Designing a minibinder against CheW

The target is CheW, a bacterial chemotaxis protein that couples chemoreceptors to the kinase CheA. Its site consists mostly of strands, with a helical stretch and several loops, and mixes hydrophobic side chains with charged ones.

Target sequence: MTDQTPKEQEAAPAAGMEETAAESVHDRMTEVMGFKLGEEEYAIDIMRIKEITPFFELTPIPRAPSYILGILSLRGNIVPIFDIKKKMGLPLTEITGKTRIIVLKNDDEQVGVLVDAITSAAQIPEKSIEPPPPMIKGLEAEYITGIGQYRGRMMIIMNIDEIIKME

Starting binder, 86 residues: NRIARIVKKMIKKLAKDDEVLFNILVNLYIAAARGESITSPAYVEVIKEALEYFEENGITAEDFDDEEKELIEIFKEIAEEADKNQ

Computed backbone of the complex, before any changes:
Amino acid sequence: MTDQTPKEQEAAPAAGMEETAAESVHDRMTEVMGFKLGEEEYAIDIMRIKEITPFFELTPIPRAPSYILGILSLRGNIVPIFDIKKKMGLPLTEITGKTRIIVLKNDDEQVGVLVDAITSAAQIPEKSIEPPPPMIKGLEAEYITGIGQYRGRMMIIMNIDEIIKME
Amino acid sequence: NRIARIVKKMIKKLAKDDEVLFNILVNLYIAAARGESITSPAYVEVIKEALEYFEENGITAEDFDDEEKELIEIFKEIAEEADKNQ
């Protein structure tokens, strides 16, 4: 008897509060888009994503930081593309037919991040998201919002604001 | 979200070996999941792109279940209305 299912009405309130528990669970899901960097699965809050595009040749930016791969013209907007593996010190991988650029909403700006593949959308209960350990898979905790589980797979939920922060 | 669920089903069924269709349907899913108005210009653009891809690649009503057919008809109505208003 080591498993208390945390998603049940474990702290079920008195009868006058039953509606709150059911509706609160429904209202506290985070929807994320999963993706691969190497062999590990990560995720970004879907509300931060504008669109996803296949990779195609980028225009280099002279004297840009090494983690800026270049720029992309997308619907008349100039979008800088981050190599987040370089930014986070992860091993580099080759560009393939599955390589994608996730275009992010960042206030009035658009920024792209290069990923190795898109996996799946997932809805994850916020209460089930664990805080990040100090370091996981060589990735420092400031780059991570939390650790989620989806269909038995671990997803590292990224702190996208820290990742796309310019130095 | 019913639209997002139906689109996710389309992705699994139709886009397994088609990277172009995969990208189109993923963007359709993102727009639906974010709760954008289905008549917003960006959402309409992706709807039109999906419909055009289906037509050009021989993806027809026989490839869709009843829910998907219903959604496709809604998408067609939205695309037609957008064309009238330019």
């Amino acid at each position: 008897m080591t498993d208390q299912t945390p998603k049940e009405q474990e702290a079920a309130p008195a009868a006058g509060m039953e509606e709150t528990a059911a509706e609160s669970v429904h209202d506290r899901m985070t929807e994320v888009m999963g993706f691969k960097l190497g062999e590990e699965e990560y995720a970004i809050d879907i509300m931060r994503i504008k669109e996803i595009t296949p990779f195609f040749e980028l225009t280099p930016i002279p004297r840009a930081p090494s983690y800026i791969l270049g720029i992309l013209s997308l619907r008349g907007n100039i979008v800088p593309i981050f190599d987040i593996k370089k930014k986070m010190g992860l091993p580099l991988t080759e560009i393939t037919g599955k390589t994608r650029i996730i275009v992010l909403k960042n206030d009035d700006e658009q920024v792209g991040v290069l990923v190795d593949a898109i996996t799946s959308a997932a809805q994850i209960p916020e209460k089930s998201i664990e805080p990040p350990p100090p370091m996981i898979k060589g990735l420092e905790a400031e780059y991570i919002t939390g650790i989620g589980q989806y269909r038995g797979r671990m997803m590292i939920i990224m702190n996208i604001d820290e990742i796309i922060k310019m130095e | 979200n019913r639209i997002a669920r139906i689109v996710k089903k389309m992705i699994k069924k139709l886009a397994k070996d088609d990277e172009v269709l995969f990208n189109i349907l993923v963007n359709l899913y993102i727009a639906a999941a974010r709760g954008e108005s289905i008549t917003s210009p960006a959402y309409v653009e992706v709807i039109k792109e999906a419909l055009e891809y289906f037509e050009e690649n021989g993806i027809t009503a026989e490839d869709f279940d009843d829910e998907e057919k219903e959604l496709i008809e809604i998408f067609k109505e939205i695309a037609e209305e957008a064309d009238k208003n330019q």

All structures and effects on binding described here are computed predictions, not measurements. The binder meets CheW mainly through helix 2, while helix 1 contributes K8 and K12, and E45 in helix 3 forms a salt bridge with target R75. Every replacement is in the binder. Each variant is made from, and compared with, the best design so far, called the reference.

What happens with Y29D, in helix 2, where the tyrosine hydrogen-bonds to target E31 and rests against E31, I46 and A121?

Prediction: The variant ranks worse. Aspartate gives up those contacts, and binder K8 loses its hydrogen bonds too. A negative charge beside target E31 probably adds repulsion.

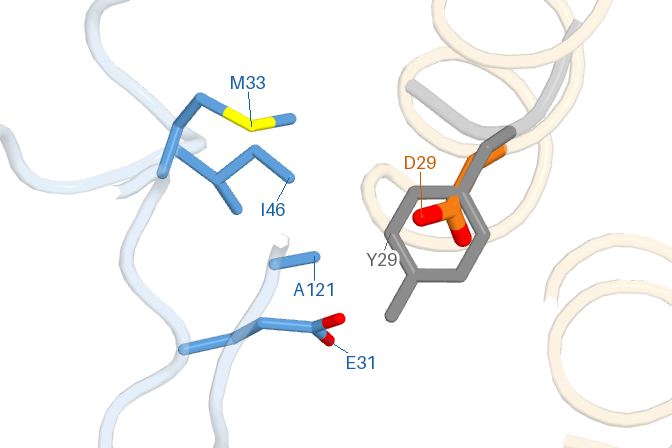
Y29D near target E31, M33, I46 and A121, with the old side chain gray, the new one orange and target residues blue. Each close-up shows one of several predicted models, with close polar atoms joined by dashes; the text counts only contacts that most of the models share.

Binder V26, in helix 2, only grazes target M33 and I52. How does V26T fare?

Prediction: It ranks better and becomes the reference. Threonine, similar in shape but carrying a hydroxyl, settles against target M33. That closer fit may explain the gain, since no new hydrogen bond to the target appears.

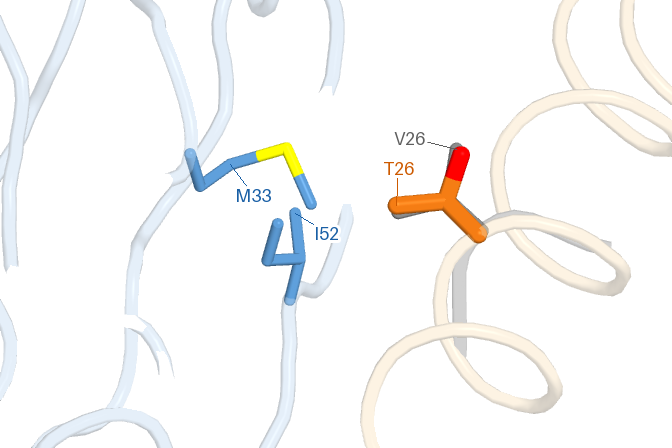
V26T with target M33 and I52.

In helix 1, binder K8 hydrogen-bonds to target Y150 and the backbone of A121. What does K8R do?

Prediction: This replacement ranks worse. Arginine forms a salt bridge with target E31 in place of both bonds, and binder E19 loses its bridge to target R100. The new pairing apparently does not repay those losses.

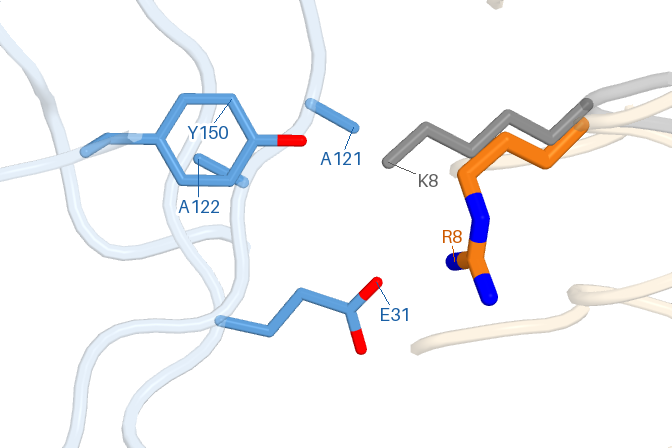
K8R beside target E31, A121, A122 and Y150.

What follows from F22L, in helix 2, where the phenylalanine lies against target I118?

Prediction: The design ranks worse. Leucine makes no lasting target contact, and the bridge between binder E19 and target K98 disappears. Although still hydrophobic, leucine probably lacks the ring's reach.

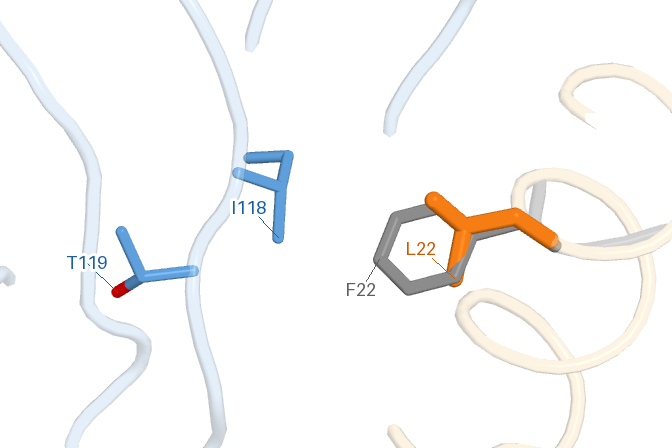
F22L with target I118 and T119.

How does Y29Q compare, replacing the tyrosine that bonds to target E31 and touches I46 and A121?

Prediction: It ranks about the same, and the reference keeps tyrosine. Glutamine only brushes target M33 and A121. The ring's contacts thus seem dispensable, suggesting that aspartate suffers more from its charge or short length.

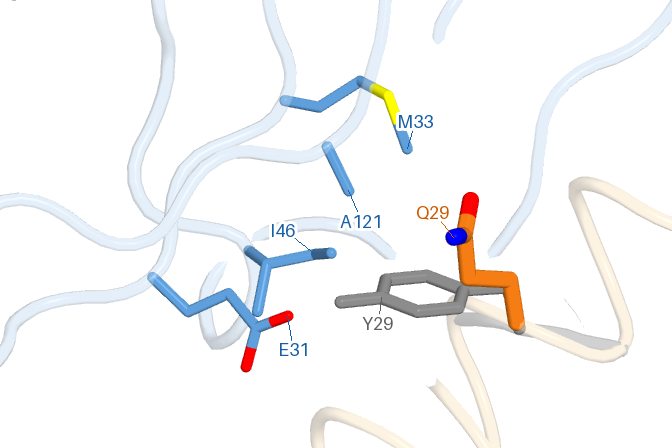
Y29Q among target E31, M33, I46 and A121.

Binder I30, in helix 2, nestles among target M33, I46, I49 and I52. What if I30L comes with K8R and Y29Q, which replace hydrogen-bond partners of target A121, Y150 and E31?

Prediction: Together they rank far worse. L30 loses target I52, Q29 touches only target A121, and R8 keeps the backbone bond but approaches positively charged target R151. The bridge to target K98 also goes. Poorer packing and repulsion may both contribute, but no replacement can be singled out.

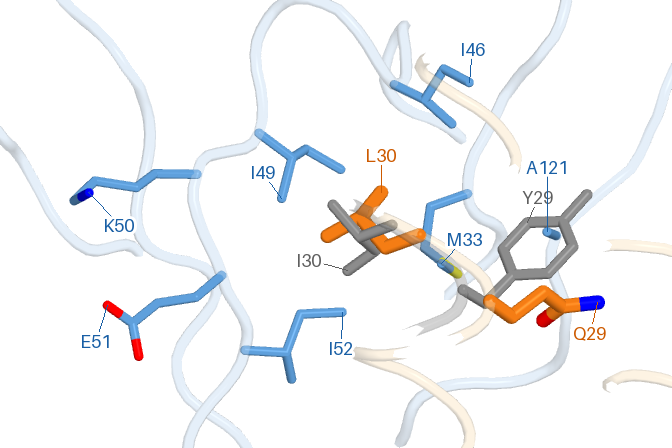
I30L and Y29Q with target M33, I46, I49, I52 and A121.

Binder N23, in helix 2, touches target P54 and hydrogen-bonds to target R100 and the I52 backbone. What is the effect of N23S?

Prediction: The variant ranks far worse. It has no reliably modelled bound position, so its contacts are unknown. Serine may be too small to supply either the bonds or the packing.

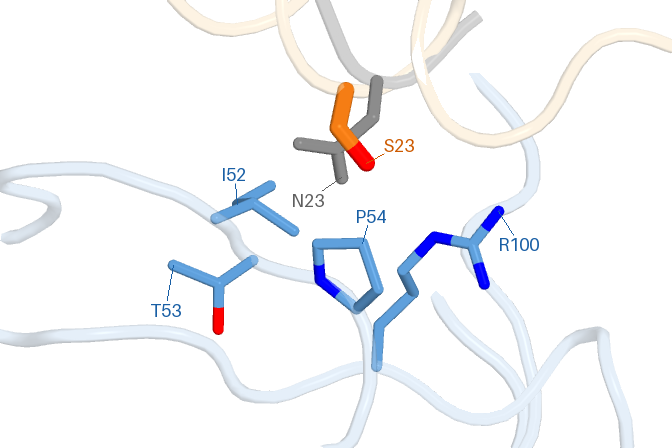
N23S near target I52, T53, P54 and R100.

What comes of I30V, which takes one carbon from the side chain lying among target M33, I46, I49 and I52?

Prediction: Valine ranks far worse. It still reaches target I46 and I49 but loses M33 and I52, probably leaving this hydrophobic patch underfilled.

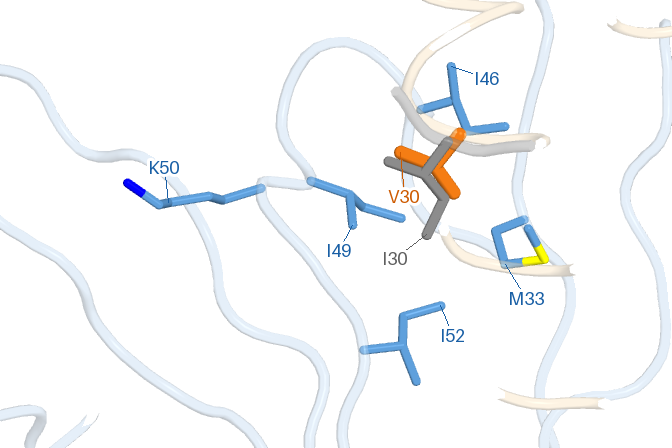
I30V among target M33, I46, I49 and I52.

Binder K12 sits near the like charge of target R151, E19 in helix 2 bridges to target K98 and R100, and N23 bonds to target I52 and R100. How do K12E, E19D and N23L fare together?

Prediction: The combination ranks better, and all three enter the reference. E12 forms a salt bridge with target R151, D19 keeps only the K98 bridge, and L23 lies against target I52, T53, P54 and R100. Binder I30 and A33 lose touch with target I46. Charge pairing and broader packing plausibly outweigh the losses, though their shares cannot be separated.

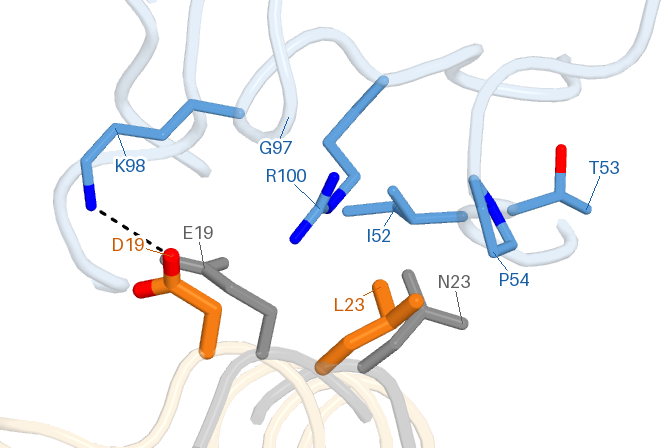
N23L and E19D with target I52, T53, P54, K98 and R100.

What does Y29R bring, placing a positive charge where tyrosine contacts target E31, I46 and A121?

Prediction: It ranks worse. Arginine forms a salt bridge with target E31 and still touches A121, but both it and binder R34 lose target I46, even as binder I30 and A33 regain it. These mixed changes give no clear explanation.

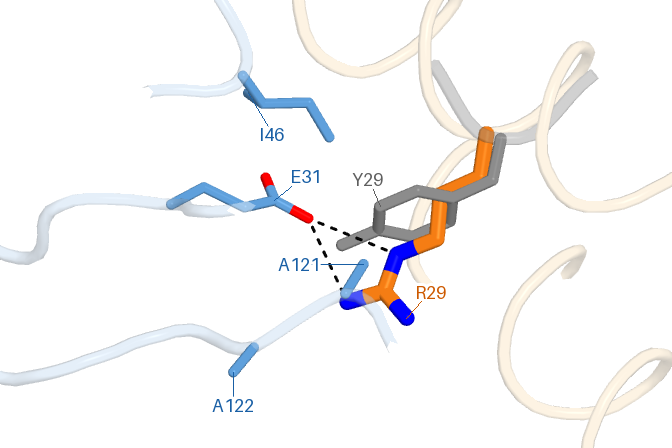
Y29R beside target E31, I46, A121 and A122.

Binder A33, in helix 2, scarcely reaches target E31, I46 and M47. Where does A33V rank?

Prediction: This variant ranks better and is carried forward as the reference. Valine presses against target E31 and I46, and binder I30 regains its contact with I46. The two added methyl groups likely fill a small gap.

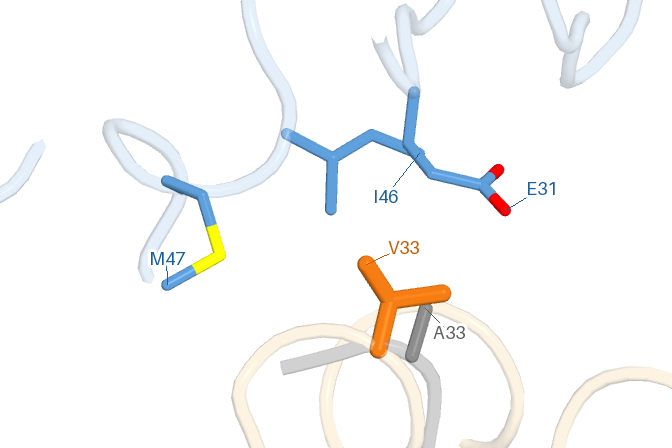
A33V with target E31, I46 and M47.

Binder L23 now rests on target I52, P54 and R100. What happens with L23F?

Prediction: Phenylalanine ranks far worse. It touches target I52, T53 and P54 but no longer R100. The rigid ring may fit less well than leucine, although the contacts alone hardly explain so large a drop.

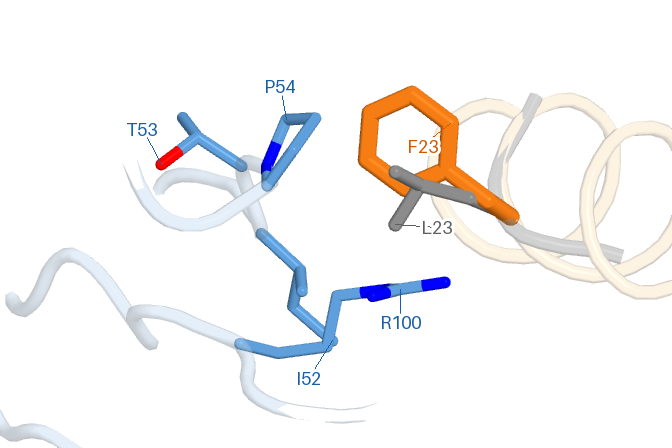
L23F near target I52, T53, P54 and R100.

What if L23N, Y29Q and V33L are combined? The leucine touches target I52, P54 and R100, while the tyrosine and valine both contact target E31 and I46.

Prediction: The set ranks worse. N23 recovers its hydrogen bonds, but Q29 makes only glancing contact and L33 keeps only target I46. Helix 1 loses its links to target A121 and R151. The cost may be spread over several positions.

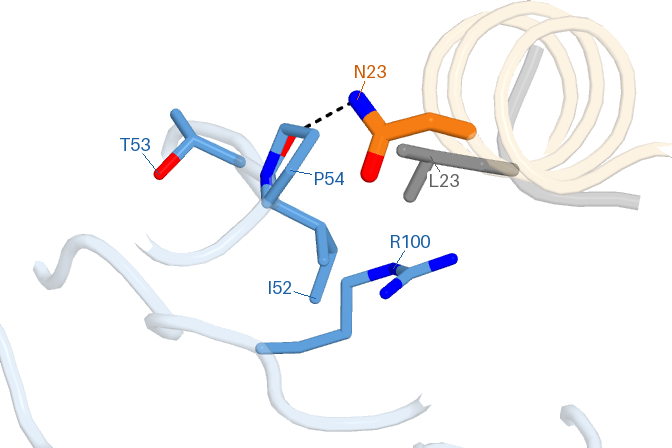
L23N with target I52, T53, P54 and R100.

Binder D19 pairs with target K98, N27 in helix 2 hydrogen-bonds to the target I52 backbone, and I30 fills the hydrophobic patch. How do D19A, N27F and I30M perform?

Prediction: They rank far worse, with no dependable placement on CheW. Removing a charge, removing a hydrogen-bonding group and reshaping the central packing could each contribute.

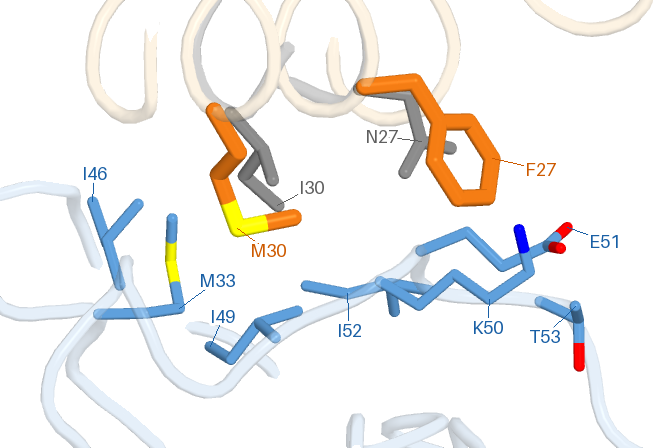
I30M and N27F laid onto the earlier design's pose, near target M33, I46, I49, E51 and I52.

Binder R34, in helix 2, touches target I46, M47 and K105 and bonds to the I49 backbone. What results when R34S joins D19E and L23Q, at the positions contacting target K98 and P54?

Prediction: The result ranks far worse. S34 only skims target M47 and K105, E19 bridges to target R100 instead of K98, and Q23 bonds to target R100 but loses I52. Losing arginine's reach is a plausible cause, though not isolated here.

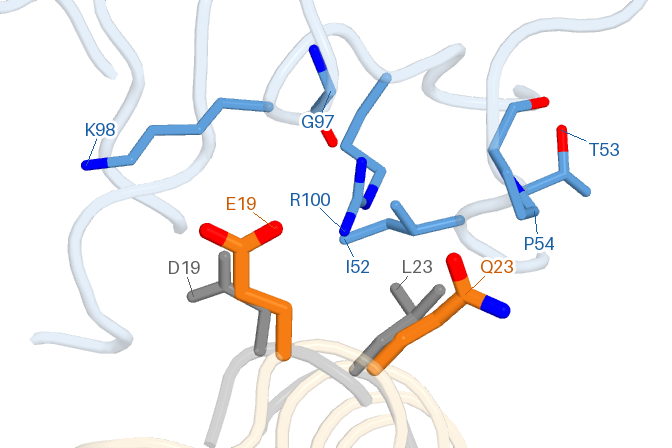
L23Q and D19E with target I52, T53, P54, K98 and R100.

How does I30L fare alone, changing the branching of the side chain among target M33, I46, I49 and I52?

Prediction: Leucine ranks far worse. It touches all four and adds target E51, while binder R34 loses target I46. The contacts explain little; taken with valine, the result suggests that isoleucine's exact shape matters.

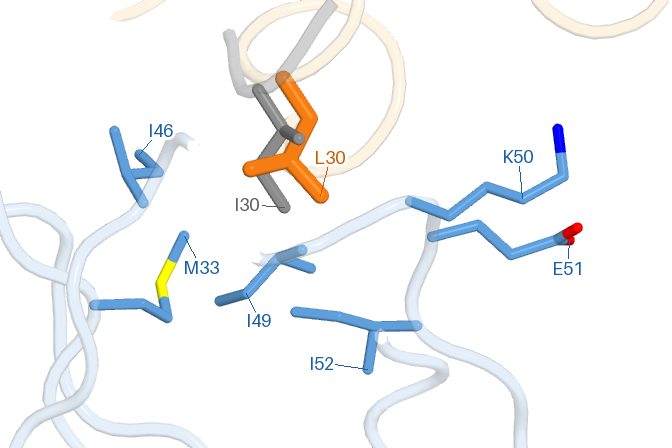
I30L among target M33, I46, I49, E51 and I52.

Binder T26 rests on target M33, while binder N27 and R34 bond to the target backbone at I52 and I49. What do T26K, N27W and R34D do?

Prediction: This variant ranks far worse, and no trustworthy bound arrangement emerges. Added bulk at 26 and 27 and the removal of both backbone partners are possible reasons that cannot be told apart.

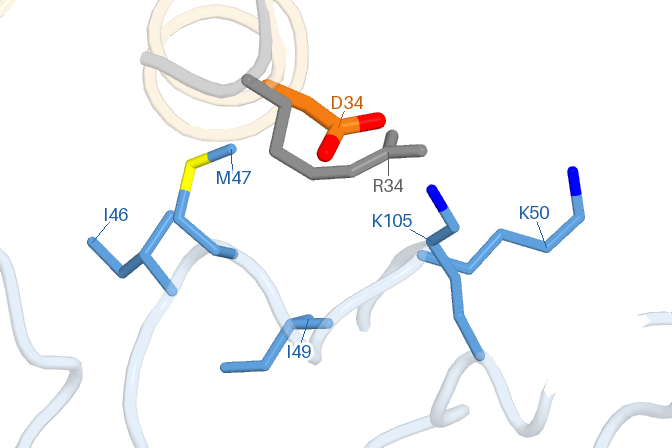
R34D laid onto the earlier design's pose, near target I46, M47, I49, K50 and K105.

What is the effect of N27I, replacing the amide that hydrogen-bonds to the backbone of target I52?

Prediction: Isoleucine ranks far worse, leaving the binder's position uncertain. Its side chain cannot form that bond, which suggests that asparagine helps align helix 2 on the target strand.

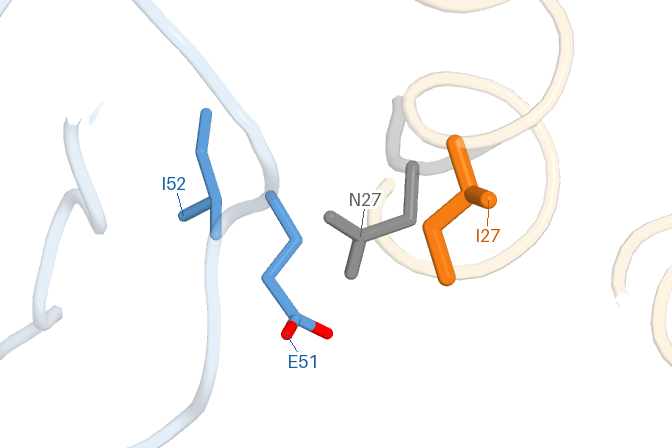
N27I with target E51 and I52.

The best design is the reference reached with A33V. It carries K12E, E19D, N23L, V26T and A33V, ranks far better than the start, and has a confidently predicted interface.

Final sequence: NRIARIVKKMIEKLAKDDDVLFLILTNLYIAAVRGESITSPAYVEVIKEALEYFEENGITAEDFDDEEKELIEIFKEIAEEADKNQ

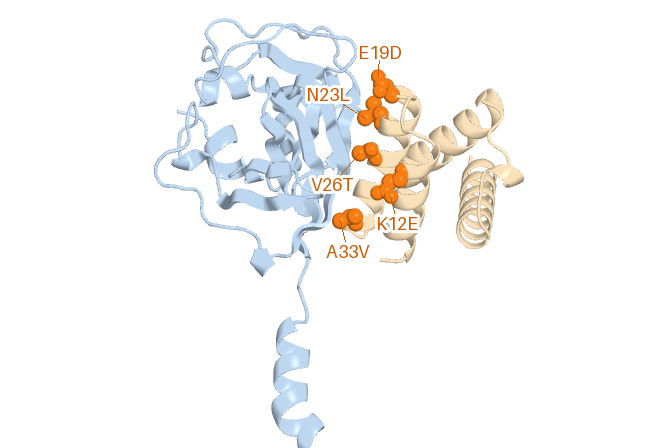
The final complex, with CheW pale blue, the binder pale orange and side chains that differ from the start as orange spheres.

The predictions favor a closely fitted helix 2. Its clearest needs are isoleucine at 30, against target M33, I46, I49 and I52, and asparagine at 27, bonded to the target backbone. Around them, the preferred binder residues are phenylalanine at 22, threonine at 26 and valine at 33. Leucine at 23 and arginine at 34 also appear suitable, though leucine's advantage over asparagine and the value of arginine rest on combined replacements. Position 29 accepts neutral tyrosine or glutamine.

At the edges, the favored design keeps K8 for the backbone of target A121 and pairs acidic E12, D19 and E45 with target R151, K98 and R75, though none of these bridges is tested alone. The predictions argue against arginine at 8, leucine at 22, serine or phenylalanine at 23, hydrophobic side chains at 27, aspartate or arginine at 29, and even conservative replacements at 30.